# Antibody Fv variants against a DUF503 domain-containing protein

The target was a DUF503 domain-containing protein from Bacillota, or possibly one domain of it.

Target sequence: MIVYAECEYFIPTAHSLKEKRAVLQRMLTRTKQKYNVSIAEIDHQNTWQRVRLGIVTIASSREAADRELTNALHYLASNPQWEELNIWRDYV

Starting Fv, numbered sequentially along each chain: VH: EVQLVESGGGLVQPGRSLRLSCTASGFTLSITIMDWVRQAPGKGLEWVAEIGPGEPEPHTEYAESVKGRFTISRDDSKSIVYLQMNSLRTEDTALYYCTRLSYTKVPDGDLYDMGVWGKGTTVTVSS VL: DIQMTQSPSSVSASVGDRVTITCRASQSIISYRNWYQQKPGKAPKLLIYKTSNLHSGVPSRFSGSGSGTDFTLTISSLQPEDFASYFCQQYFRSKWTFGGGTKVEME

The predicted pose of the binder on its target:
């Protein structure tokens, strides 16, 4: 069973692509280390303060996949360097 | 004092073009996200376009109703944001506001909203 | 796409009344949500940001709340200066959307 989400963040302190990518790469790396998910930036790659991530997981049941994705999304939201703008889920 | 002043509105025929300007003062435009919001006579607010800071490609987004016809741009050296409006339609008739998307760190969380608005400039599209 | 419905479209009320305005998204999403007040001939003014936080200078009779698909603006005791139009706003998929508006007018 596969569960997919998109989430968008605003990084108010990023005034260059370098600063944005430092924040983003740290969170992507930590999230992949902690959770069984695939995650990538899917839009806004060349903008300073905007991030849109796609995140997906697979498990033997929908409930297990949804739980893992929810935990990863809570971890992403805990990052004090960005403001969560929205989350959208889809079930594949 | 933070101010936004829109200009360039007027009466135009359908199919024609018009460029709106938003002159910003009292803050650093080059690190600021700016938006256009319009309001048709007697109607509600409709978000139109957004431009973020940055090089080489500032973030831009458009409402579906204007995508492909309108272009938002910025000249940070002049502290001006533009809205180029091509292929105008009668449905584009509105008061056009320039607004600043504000970010402010506050005790209860970060503020992220349209907190500064200009007075607007009127665009009328009619035969 | 997400549809956002603001209700009611208008309300007639008297000074001292409690007024509640609701915005509802067509799908359950988590989004950044704000409320604006607009008086005739004036630009909108921010009232509430991030669902429930009062903007600087906004009287405490205004409050915001939200859960799931719904978020609300409440005026606990309507004052003469509160007769105005009110708009919700939310962020979704890189775009802002305003609600259709609610006109609060004197009974």
């Amino acid at each position: 069973m596969i569960v997919y989400a998109e989430c968008e963040y605003f990084i108010p302190t990023a005034h260059s692509l370098k600063e944005k990518r430092a924040v983003l790469q740290r969170m992507l790396t930590r999230t992949k280390q902690k959770y069984n998910v695939s995650i990538a930036e899917i839009d806004h790659q060349n903008t300073w303060q905007r991030v849109r991530l796609g995140i997906v997981t697979i498990a033997s049941s929908r409930e297990a996949a949804d739980r893992e994705l929810t935990n990863a999304l809570h971890y992403l939201a805990s990052n004090p360097q960005w403001e969560e703008l929205n989350i959208w889920r889809d079930y594949v | 004092e933070v101010q936004l002043v829109e200009s360039g509105g007027g009466l135009v025929q359908p199919g024609r073009s018009l460029r709106l300007s938003c002159t910003a003062s009292g803050f650093t435009l080059s690190i600021t996200i700016m938006d256009w919001v319009r309001q048709a006579p007697g109607k509600g607010l409709e978000w139109v376009a957004e431009i973020g800071p940055g090089e080489p490609e500032p973030h831009t987004e458009y409402a579906e109703s204007v995508k492909g016809r309108f272009t938002i741009s910025r000249d940070d050296s002049k502290s001006i944001v533009y809205l180029q409006m091509n292929s105008l339609r009668t449905e584009d008739t509105a008061l056009y506001y320039c607004t600043r998307l504000s970010y402010t760190k506050v005790p209860d969380g970060d503020l992220y909203d349209m907190g500064v608005w200009g007075k607007g400039t009127t665009v009328t599209v009619s035969s | 796409d997400i549809q956002m419905t603001q209700s009611p479209s208008s309300v007639s009320a008297s000074v001292g009344d409690r007024v509640t305005i609701t915005c509802r998204a067509s799908q359950s999403i988590i989004s950044y949500r704000n409320w604006y007040q607009q008086k005739p001939g004036k630009a909108p003014k921010l009232l509430i940001y991030k669902t429930s936080n009062l903007h600087s200078g906004v009287p405490s009779r205004f409050s915001g709340s939200g859960s799931g698909t719904d978020f609300t603006l409440t005026i606990s005791s309507l004052q003469p200066e509160d007769f105005a139009s009110y708009f919700c706003q939310q962020y979704f998929r890189s775009k802002w959307t305003f609600g259709g508006g609610t006109k609060v007018e004197m009974e």

All structures were computed rather than measured, so every effect on binding is a prediction.

## Heavy-chain aspartate 110 to tryptophan

Heavy-chain Asp110, in CDR-H3, lay near the like-charged target Glu83. With tryptophan there, predicted association was strongly favored over the starting design. Trp110 packed against target Pro12 and Glu83 and formed a backbone hydrogen bond with the latter, while CDR-H2 gained contacts with target Leu17 and Trp48. Relieved repulsion and added packing probably both contributed. This design became the incumbent.

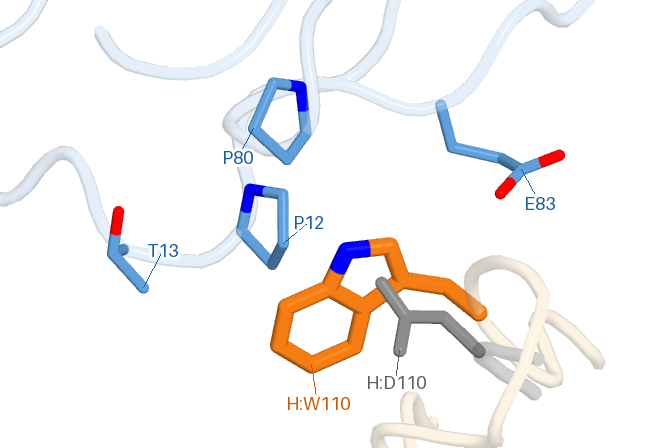
Heavy-chain aspartate 110 (gray) to tryptophan (orange), with target Pro12, Thr13, Pro80 and Glu83 (blue). Only one of the repeated predictions is pictured each time, with dashes for its possible hydrogen bonds; the text goes by what most predictions agree on, which may be fewer bonds.

## Light-chain tyrosine 32 to asparagine

Light-chain Tyr32, in CDR-L1, rested against target Glu83 and Leu85 and hydrogen-bonded to Leu85 backbone to backbone. On the edit to asparagine, predicted binding fell sharply. Asn32 retained the Leu85 contacts but lost Glu83, suggesting that a small amide could not cover this strand as the ring had.

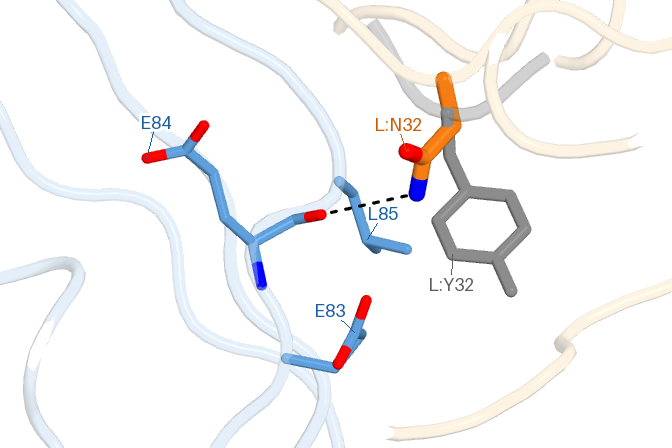
Light-chain tyrosine 32 to asparagine, with target Glu83, Glu84 and Leu85.

## Heavy-chain glutamate 55 to aspartate

Heavy-chain Glu55, in CDR-H2, lay against target Leu17 and Trp48, hydrogen-bonding to Trp48 and the backbones of Leu17 and Asn46. With aspartate in place, the modelled binder appeared to underperform the incumbent. Asp55 only grazed Leu17 and Trp48 and made none of those bonds, plausibly because it was one methylene shorter.

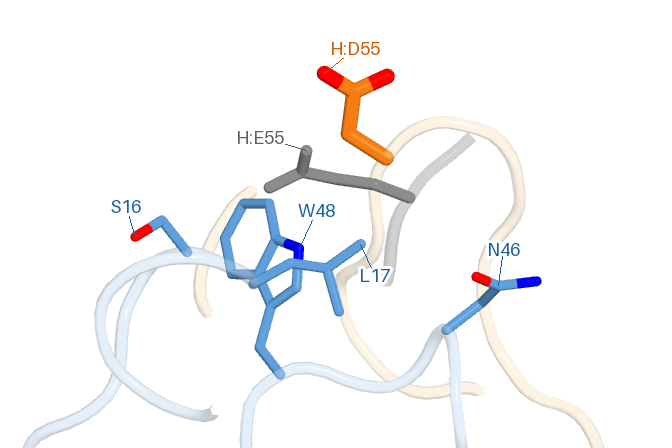
Heavy-chain glutamate 55 to aspartate, with target Leu17, Asn46 and Trp48.

## Light-chain tyrosine 32 to tryptophan

Tryptophan replaced light-chain Tyr32, which spanned target Glu83 and Leu85. According to the prediction, this made the binder worse at holding the target. Trp32 preserved the packing and backbone bond at Leu85 but lost Glu83, so shape seemed to matter more than aromatic area.

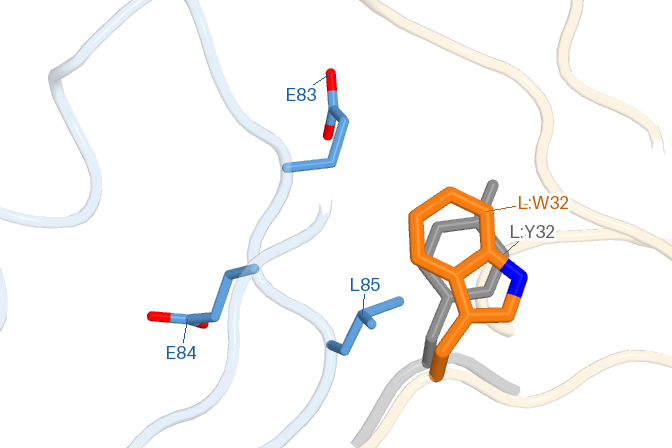
Light-chain tyrosine 32 to tryptophan, with target Glu83, Glu84 and Leu85.

## Heavy-chain tyrosine 112 to isoleucine

Heavy-chain Tyr112, in CDR-H3, contacted target Phe10 and Leu85 and hydrogen-bonded to Arg50. For the binder carrying isoleucine, computed association was favored over the incumbent. Ile112 kept Phe10, gave up Leu85 and Arg50, and met target Glu83. A compact hydrophobic group may have fitted well enough to outweigh the lost bond. The edit was carried forward.

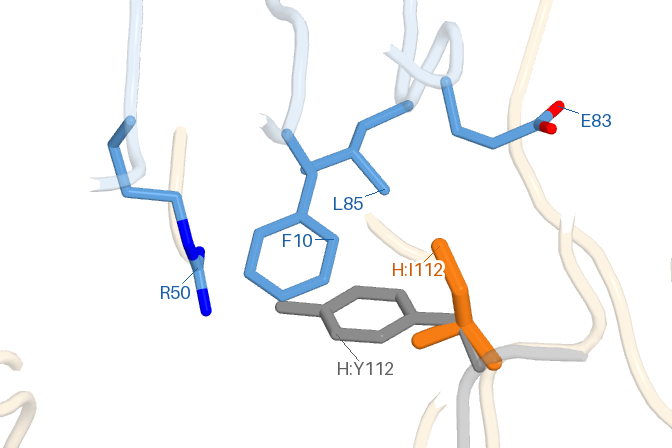
Heavy-chain tyrosine 112 to isoleucine, with target Phe10, Arg50, Glu83 and Leu85.

## Light-chain lysine 50 to phenylalanine

Light-chain Lys50, in CDR-L2, formed a salt bridge with target Glu83. When it became phenylalanine, predicted binding went down. The neutral ring made only marginal contact with Glu83 and apparently offered nothing to replace the charge pairing.

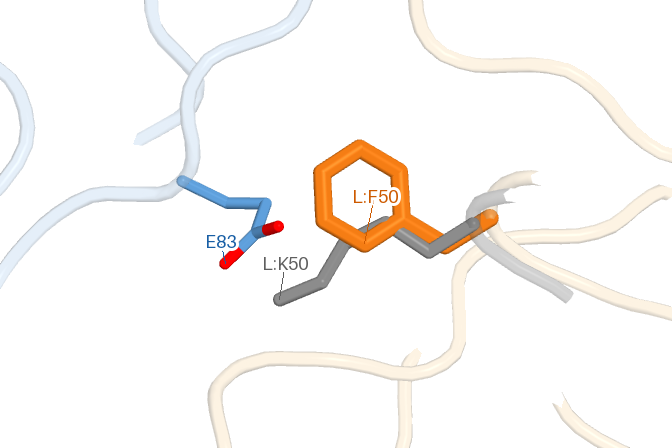
Light-chain lysine 50 to phenylalanine, with target Glu83.

## Heavy-chain histidine 59 to proline and light-chain tyrosine 32 to phenylalanine

Heavy-chain His59, in CDR-H2, touched target Thr47, while light-chain Tyr32 engaged target Glu83 and Leu85. With proline and phenylalanine in their respective places, the binder was predicted to underperform the incumbent. Pro59 still touched Thr47, but Phe32 had no stable contact, and light-chain backbone bonds to target Glu8, Asn86 and Ile87 disappeared. The light chain may have loosened, although neither edit could be blamed alone.

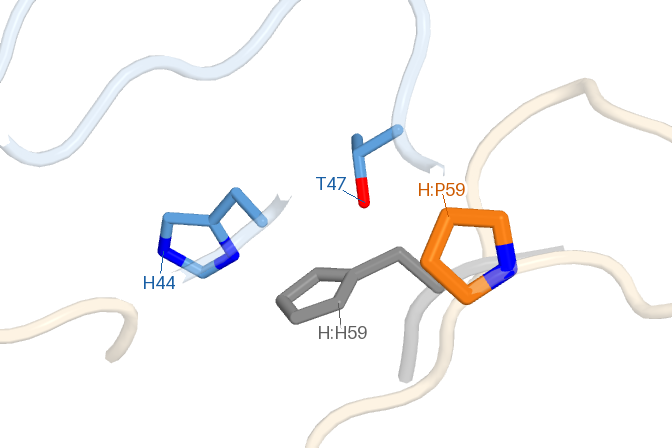
Heavy-chain histidine 59 to proline, with target His44 and Thr47.

## Heavy-chain glycine 54 to leucine and lysine 105 to isoleucine

Heavy-chain Gly54 (CDR-H2) and Lys105 (CDR-H3) merely brushed target Trp48 and Pro80, respectively. In the prediction, the two edits left the binder worse at holding the target. Neither Leu54 nor Ile105 found a lasting partner. The contacts did not explain the decline or separate the edits.

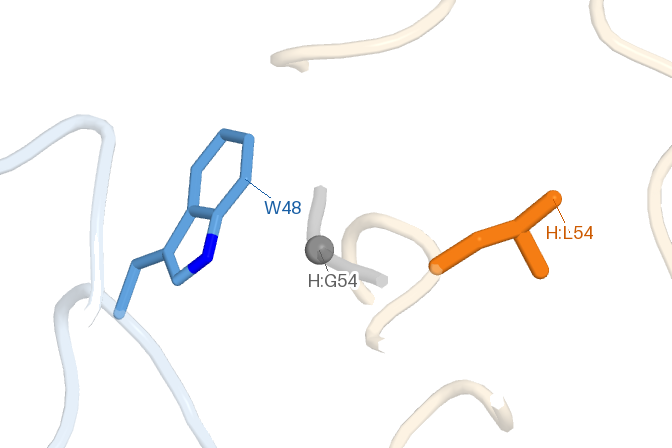
Heavy-chain glycine 54 to leucine, with target Trp48.

## Heavy-chain glycine 52 to leucine and tryptophan 110 to tyrosine

Heavy-chain Gly52, in CDR-H2, had no persistent contact, whereas heavy-chain Trp110 covered target Pro12, Thr13 and Glu83. For the binder carrying Leu52 and Tyr110, predicted association was favored over the incumbent. Leu52 reached target Thr47 and Arg50, and Tyr110 kept the Pro12 and Glu83 contacts while releasing Thr13. Heavy-chain Ile33 also gained packing against target Gln49, and heavy-chain His59 a hydrogen bond to target His44. Leucine may have filled vacant space, but its contribution was not isolated. Both edits were carried forward.

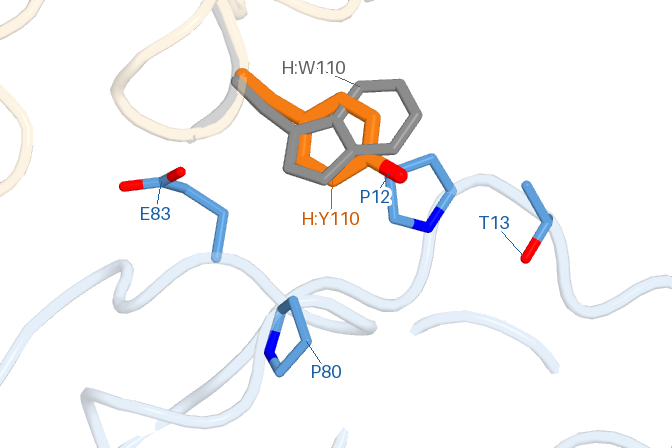
Heavy-chain tryptophan 110 to tyrosine, with target Pro12, Thr13, Pro80 and Glu83.

## Heavy-chain glutamate 55 to aspartate, alongside Leu52 and Tyr110

In the new incumbent, heavy-chain Glu55 still engaged target Leu17, Asn46 and Trp48. On shortening it to aspartate, predicted binding stayed about level. Asp55 lost the bond to the Leu17 backbone but this time kept the packing and the bonds to Asn46 and Trp48. Tolerance of the shorter acid thus seemed to depend on its surroundings. Glu55 was retained.

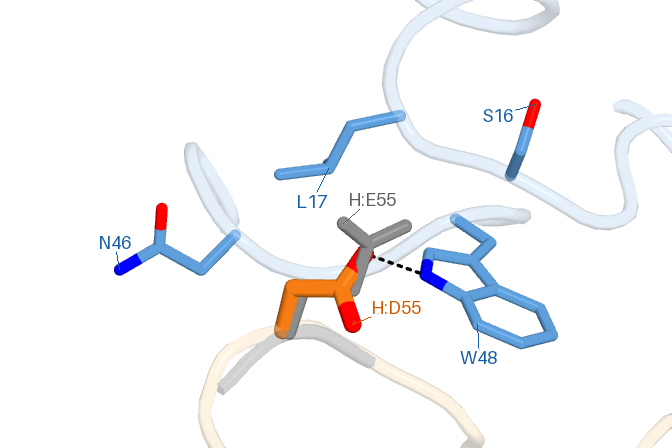
Heavy-chain glutamate 55 to aspartate, with target Ser16, Leu17, Asn46 and Trp48.

## Heavy-chain isoleucine 112 to valine

Heavy-chain Ile112 sat against target Phe10 and Glu83. With valine in place, the modelled binder appeared to match the incumbent. Val112 touched only Phe10, suggesting that this hydrophobic contact was the more important one. Ile112 was kept.

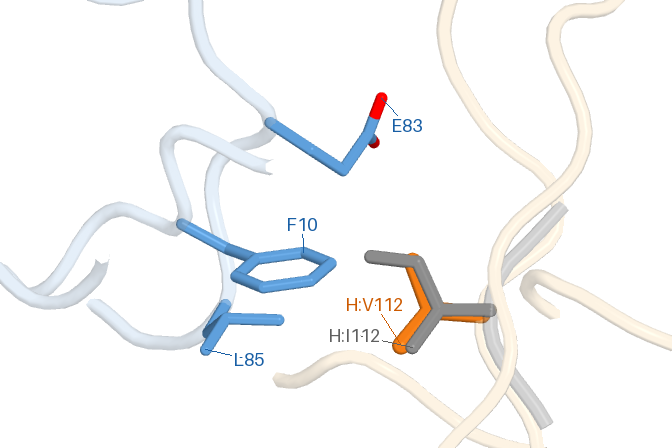
Heavy-chain isoleucine 112 to valine, with target Phe10, Glu83 and Leu85.

## Light-chain tyrosine 32 to lysine

Lysine replaced light-chain Tyr32 beside target Glu83 and Leu85. According to the prediction, the edit weakened the binder's hold. Despite its complementary charge, Lys32 formed no salt bridge with Glu83, scarcely reached either residue and lost the backbone bond. A flexible chain was probably a poor substitute for the ring's packing.

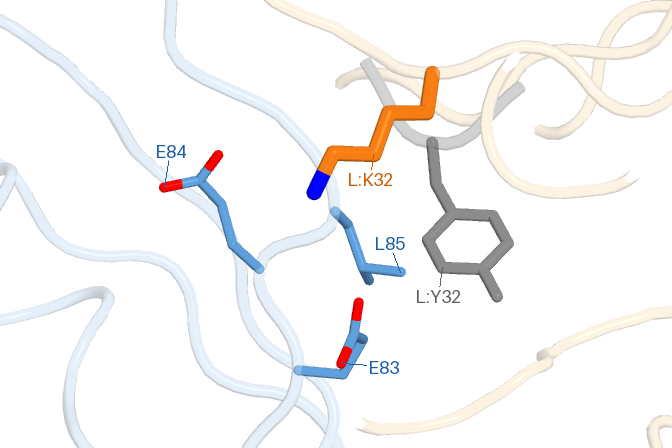
Light-chain tyrosine 32 to lysine, with target Glu83, Glu84 and Leu85.

## Heavy-chain glycine 54 to tryptophan and light-chain tyrosine 32 to arginine

Heavy-chain Gly54 skimmed target Asn46, Thr47 and Trp48, and light-chain Tyr32 lay across target Glu83 and Leu85. For the binder carrying both edits, computed association was strongly disfavored relative to the incumbent. Trp54 packed against Thr47 and Trp48. Arg32 kept the packing, added a salt bridge to Glu83 and bonded to the target Glu84 backbone. However, the Leu85 backbone bond vanished, as did heavy-chain CDR-H1 contacts with target Phe10, His15 and Gln49. Either edit, or both, may have bought local contacts at the expense of overall fit.

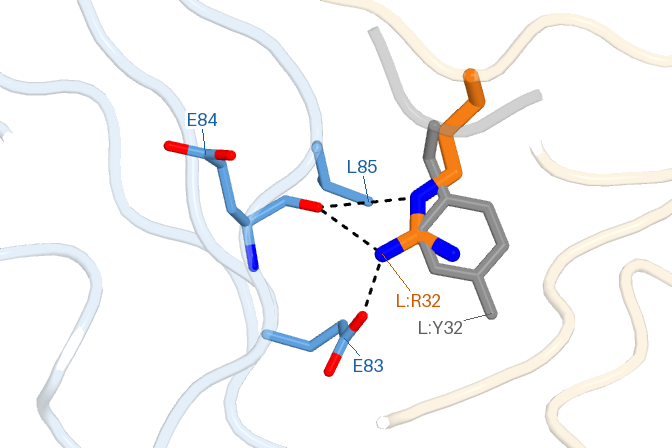
Light-chain tyrosine 32 to arginine, with target Glu83, Glu84 and Leu85.

## Heavy-chain leucine 52 to phenylalanine

Heavy-chain Leu52 contacted target Thr47 and Arg50. On its enlargement to phenylalanine, predicted binding dropped. Phe52 kept both partners, but heavy-chain Pro53 lost its backbone bond to target Trp48, and heavy-chain Glu55 let go of target Leu17. The bulkier ring likely displaced the neighboring loop.

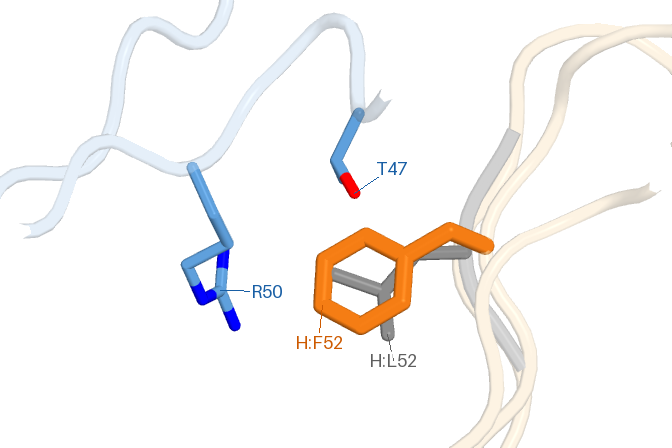
Heavy-chain leucine 52 to phenylalanine, with target Thr47 and Arg50.

## Light-chain arginine 93 to glutamate

Light-chain Arg93, in CDR-L3, lay near the like-charged target Arg52, rested on target Trp88 and made a backbone hydrogen bond to target Asn86. With glutamate in place, the binder was expected to underperform the incumbent. Glu93 made only a backbone bond to target Glu8, and heavy-chain contacts along target Thr47 to Gln49 thinned. These losses apparently outweighed any relief of repulsion.

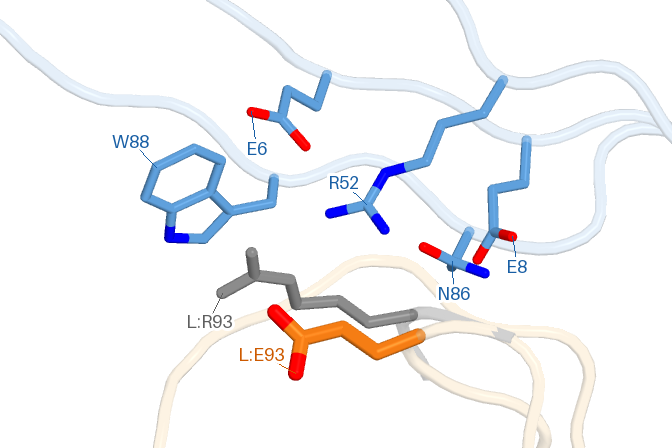
Light-chain arginine 93 to glutamate, with target Glu8, Arg52, Asn86 and Trp88.

## Light-chain tyrosine 91 to phenylalanine

Light-chain Tyr91, in CDR-L3, touched target Glu8, Arg50, Leu85 and Asn86, hydrogen-bonding to the first two. According to the prediction, phenylalanine made the binder no better or worse at holding the target. Phe91 lost both bonds and the Asn86 contact but kept the other packing, implying that the ring did most of the work. Tyr91 remained.

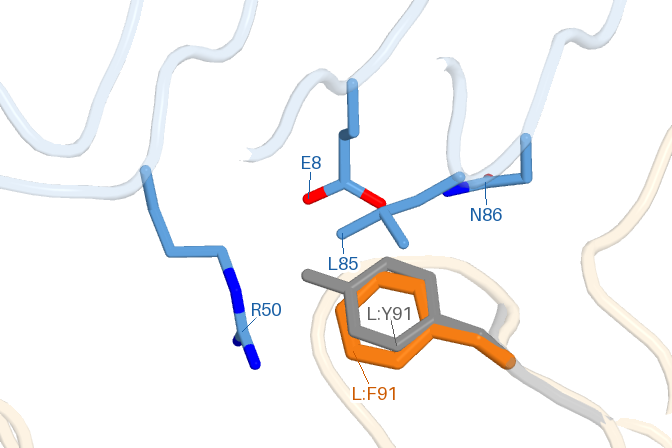
Light-chain tyrosine 91 to phenylalanine, with target Glu8, Arg50, Leu85 and Asn86.

## Heavy-chain glutamate 55 to tyrosine

Heavy-chain Glu55 hydrogen-bonded to target Leu17, Asn46 and Trp48. For the binder carrying tyrosine, predicted association was disfavored relative to the incumbent. Tyr55 preserved the packing and the Asn46 backbone bond but lost the bonds to Leu17 and Trp48. Since aspartate had been tolerated only when it kept the Trp48 bond, that bond may have mattered more.

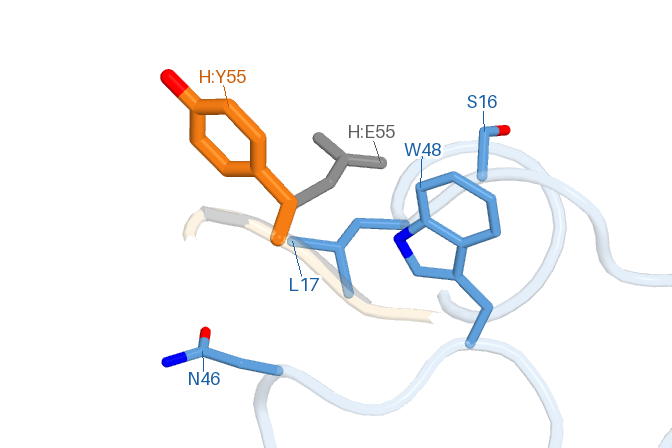
Heavy-chain glutamate 55 to tyrosine, with target Leu17, Asn46 and Trp48.

## The combined edits and what the predictions favored

The best design combined three heavy-chain edits: glycine 52 to leucine, aspartate 110 to tyrosine and tyrosine 112 to isoleucine. Its predicted binding was far better than that of the starting design, and its interface was modelled with confidence.

Final Fv: VH: EVQLVESGGGLVQPGRSLRLSCTASGFTLSITIMDWVRQAPGKGLEWVAEILPGEPEPHTEYAESVKGRFTISRDDSKSIVYLQMNSLRTEDTALYYCTRLSYTKVPDGYLIDMGVWGKGTTVTVSS VL: DIQMTQSPSSVSASVGDRVTITCRASQSIISYRNWYQQKPGKAPKLLIYKTSNLHSGVPSRFSGSGSGTDFTLTISSLQPEDFASYFCQQYFRSKWTFGGGTKVEME

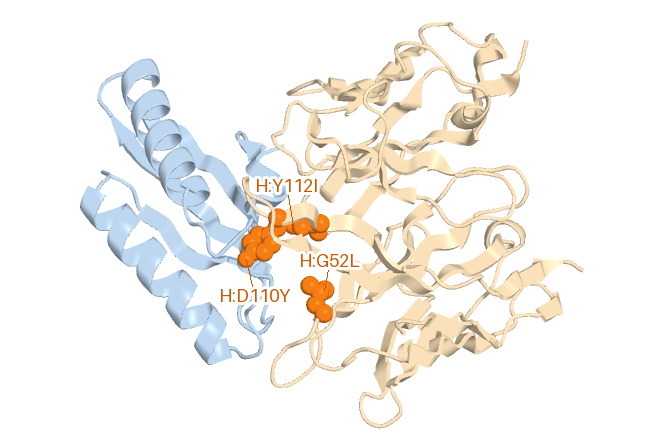
The final complex, with the target pale blue, the binder pale orange and side chains differing from the start as orange spheres.

In CDR-H3, the predictions favored an uncharged aromatic at heavy-chain position 110, against target Pro12 and Glu83, and a compact branched residue at heavy-chain 112, against target Phe10. In CDR-H2, they favored leucine at 52, beside target Thr47 and Arg50, and an acid at 55 able to bond to target Trp48, most reliably glutamate.

In the light chain, they favored tyrosine at 32, with its backbone paired to target Leu85, and lysine at 50 opposite target Glu83. Either tyrosine or phenylalanine served at light-chain 91, while arginine at light-chain 93, against target Trp88, was preferred to glutamate.

The predictions argued against an acid at heavy-chain 110, a ring at heavy-chain 52 or 55, and loss of the light-chain Lys50 salt bridge. Bulk at heavy-chain 54 was also suspect, although it was tested only alongside other edits. Added contacts or better-matched charges did not help when the surrounding backbone bonds and packing gave way.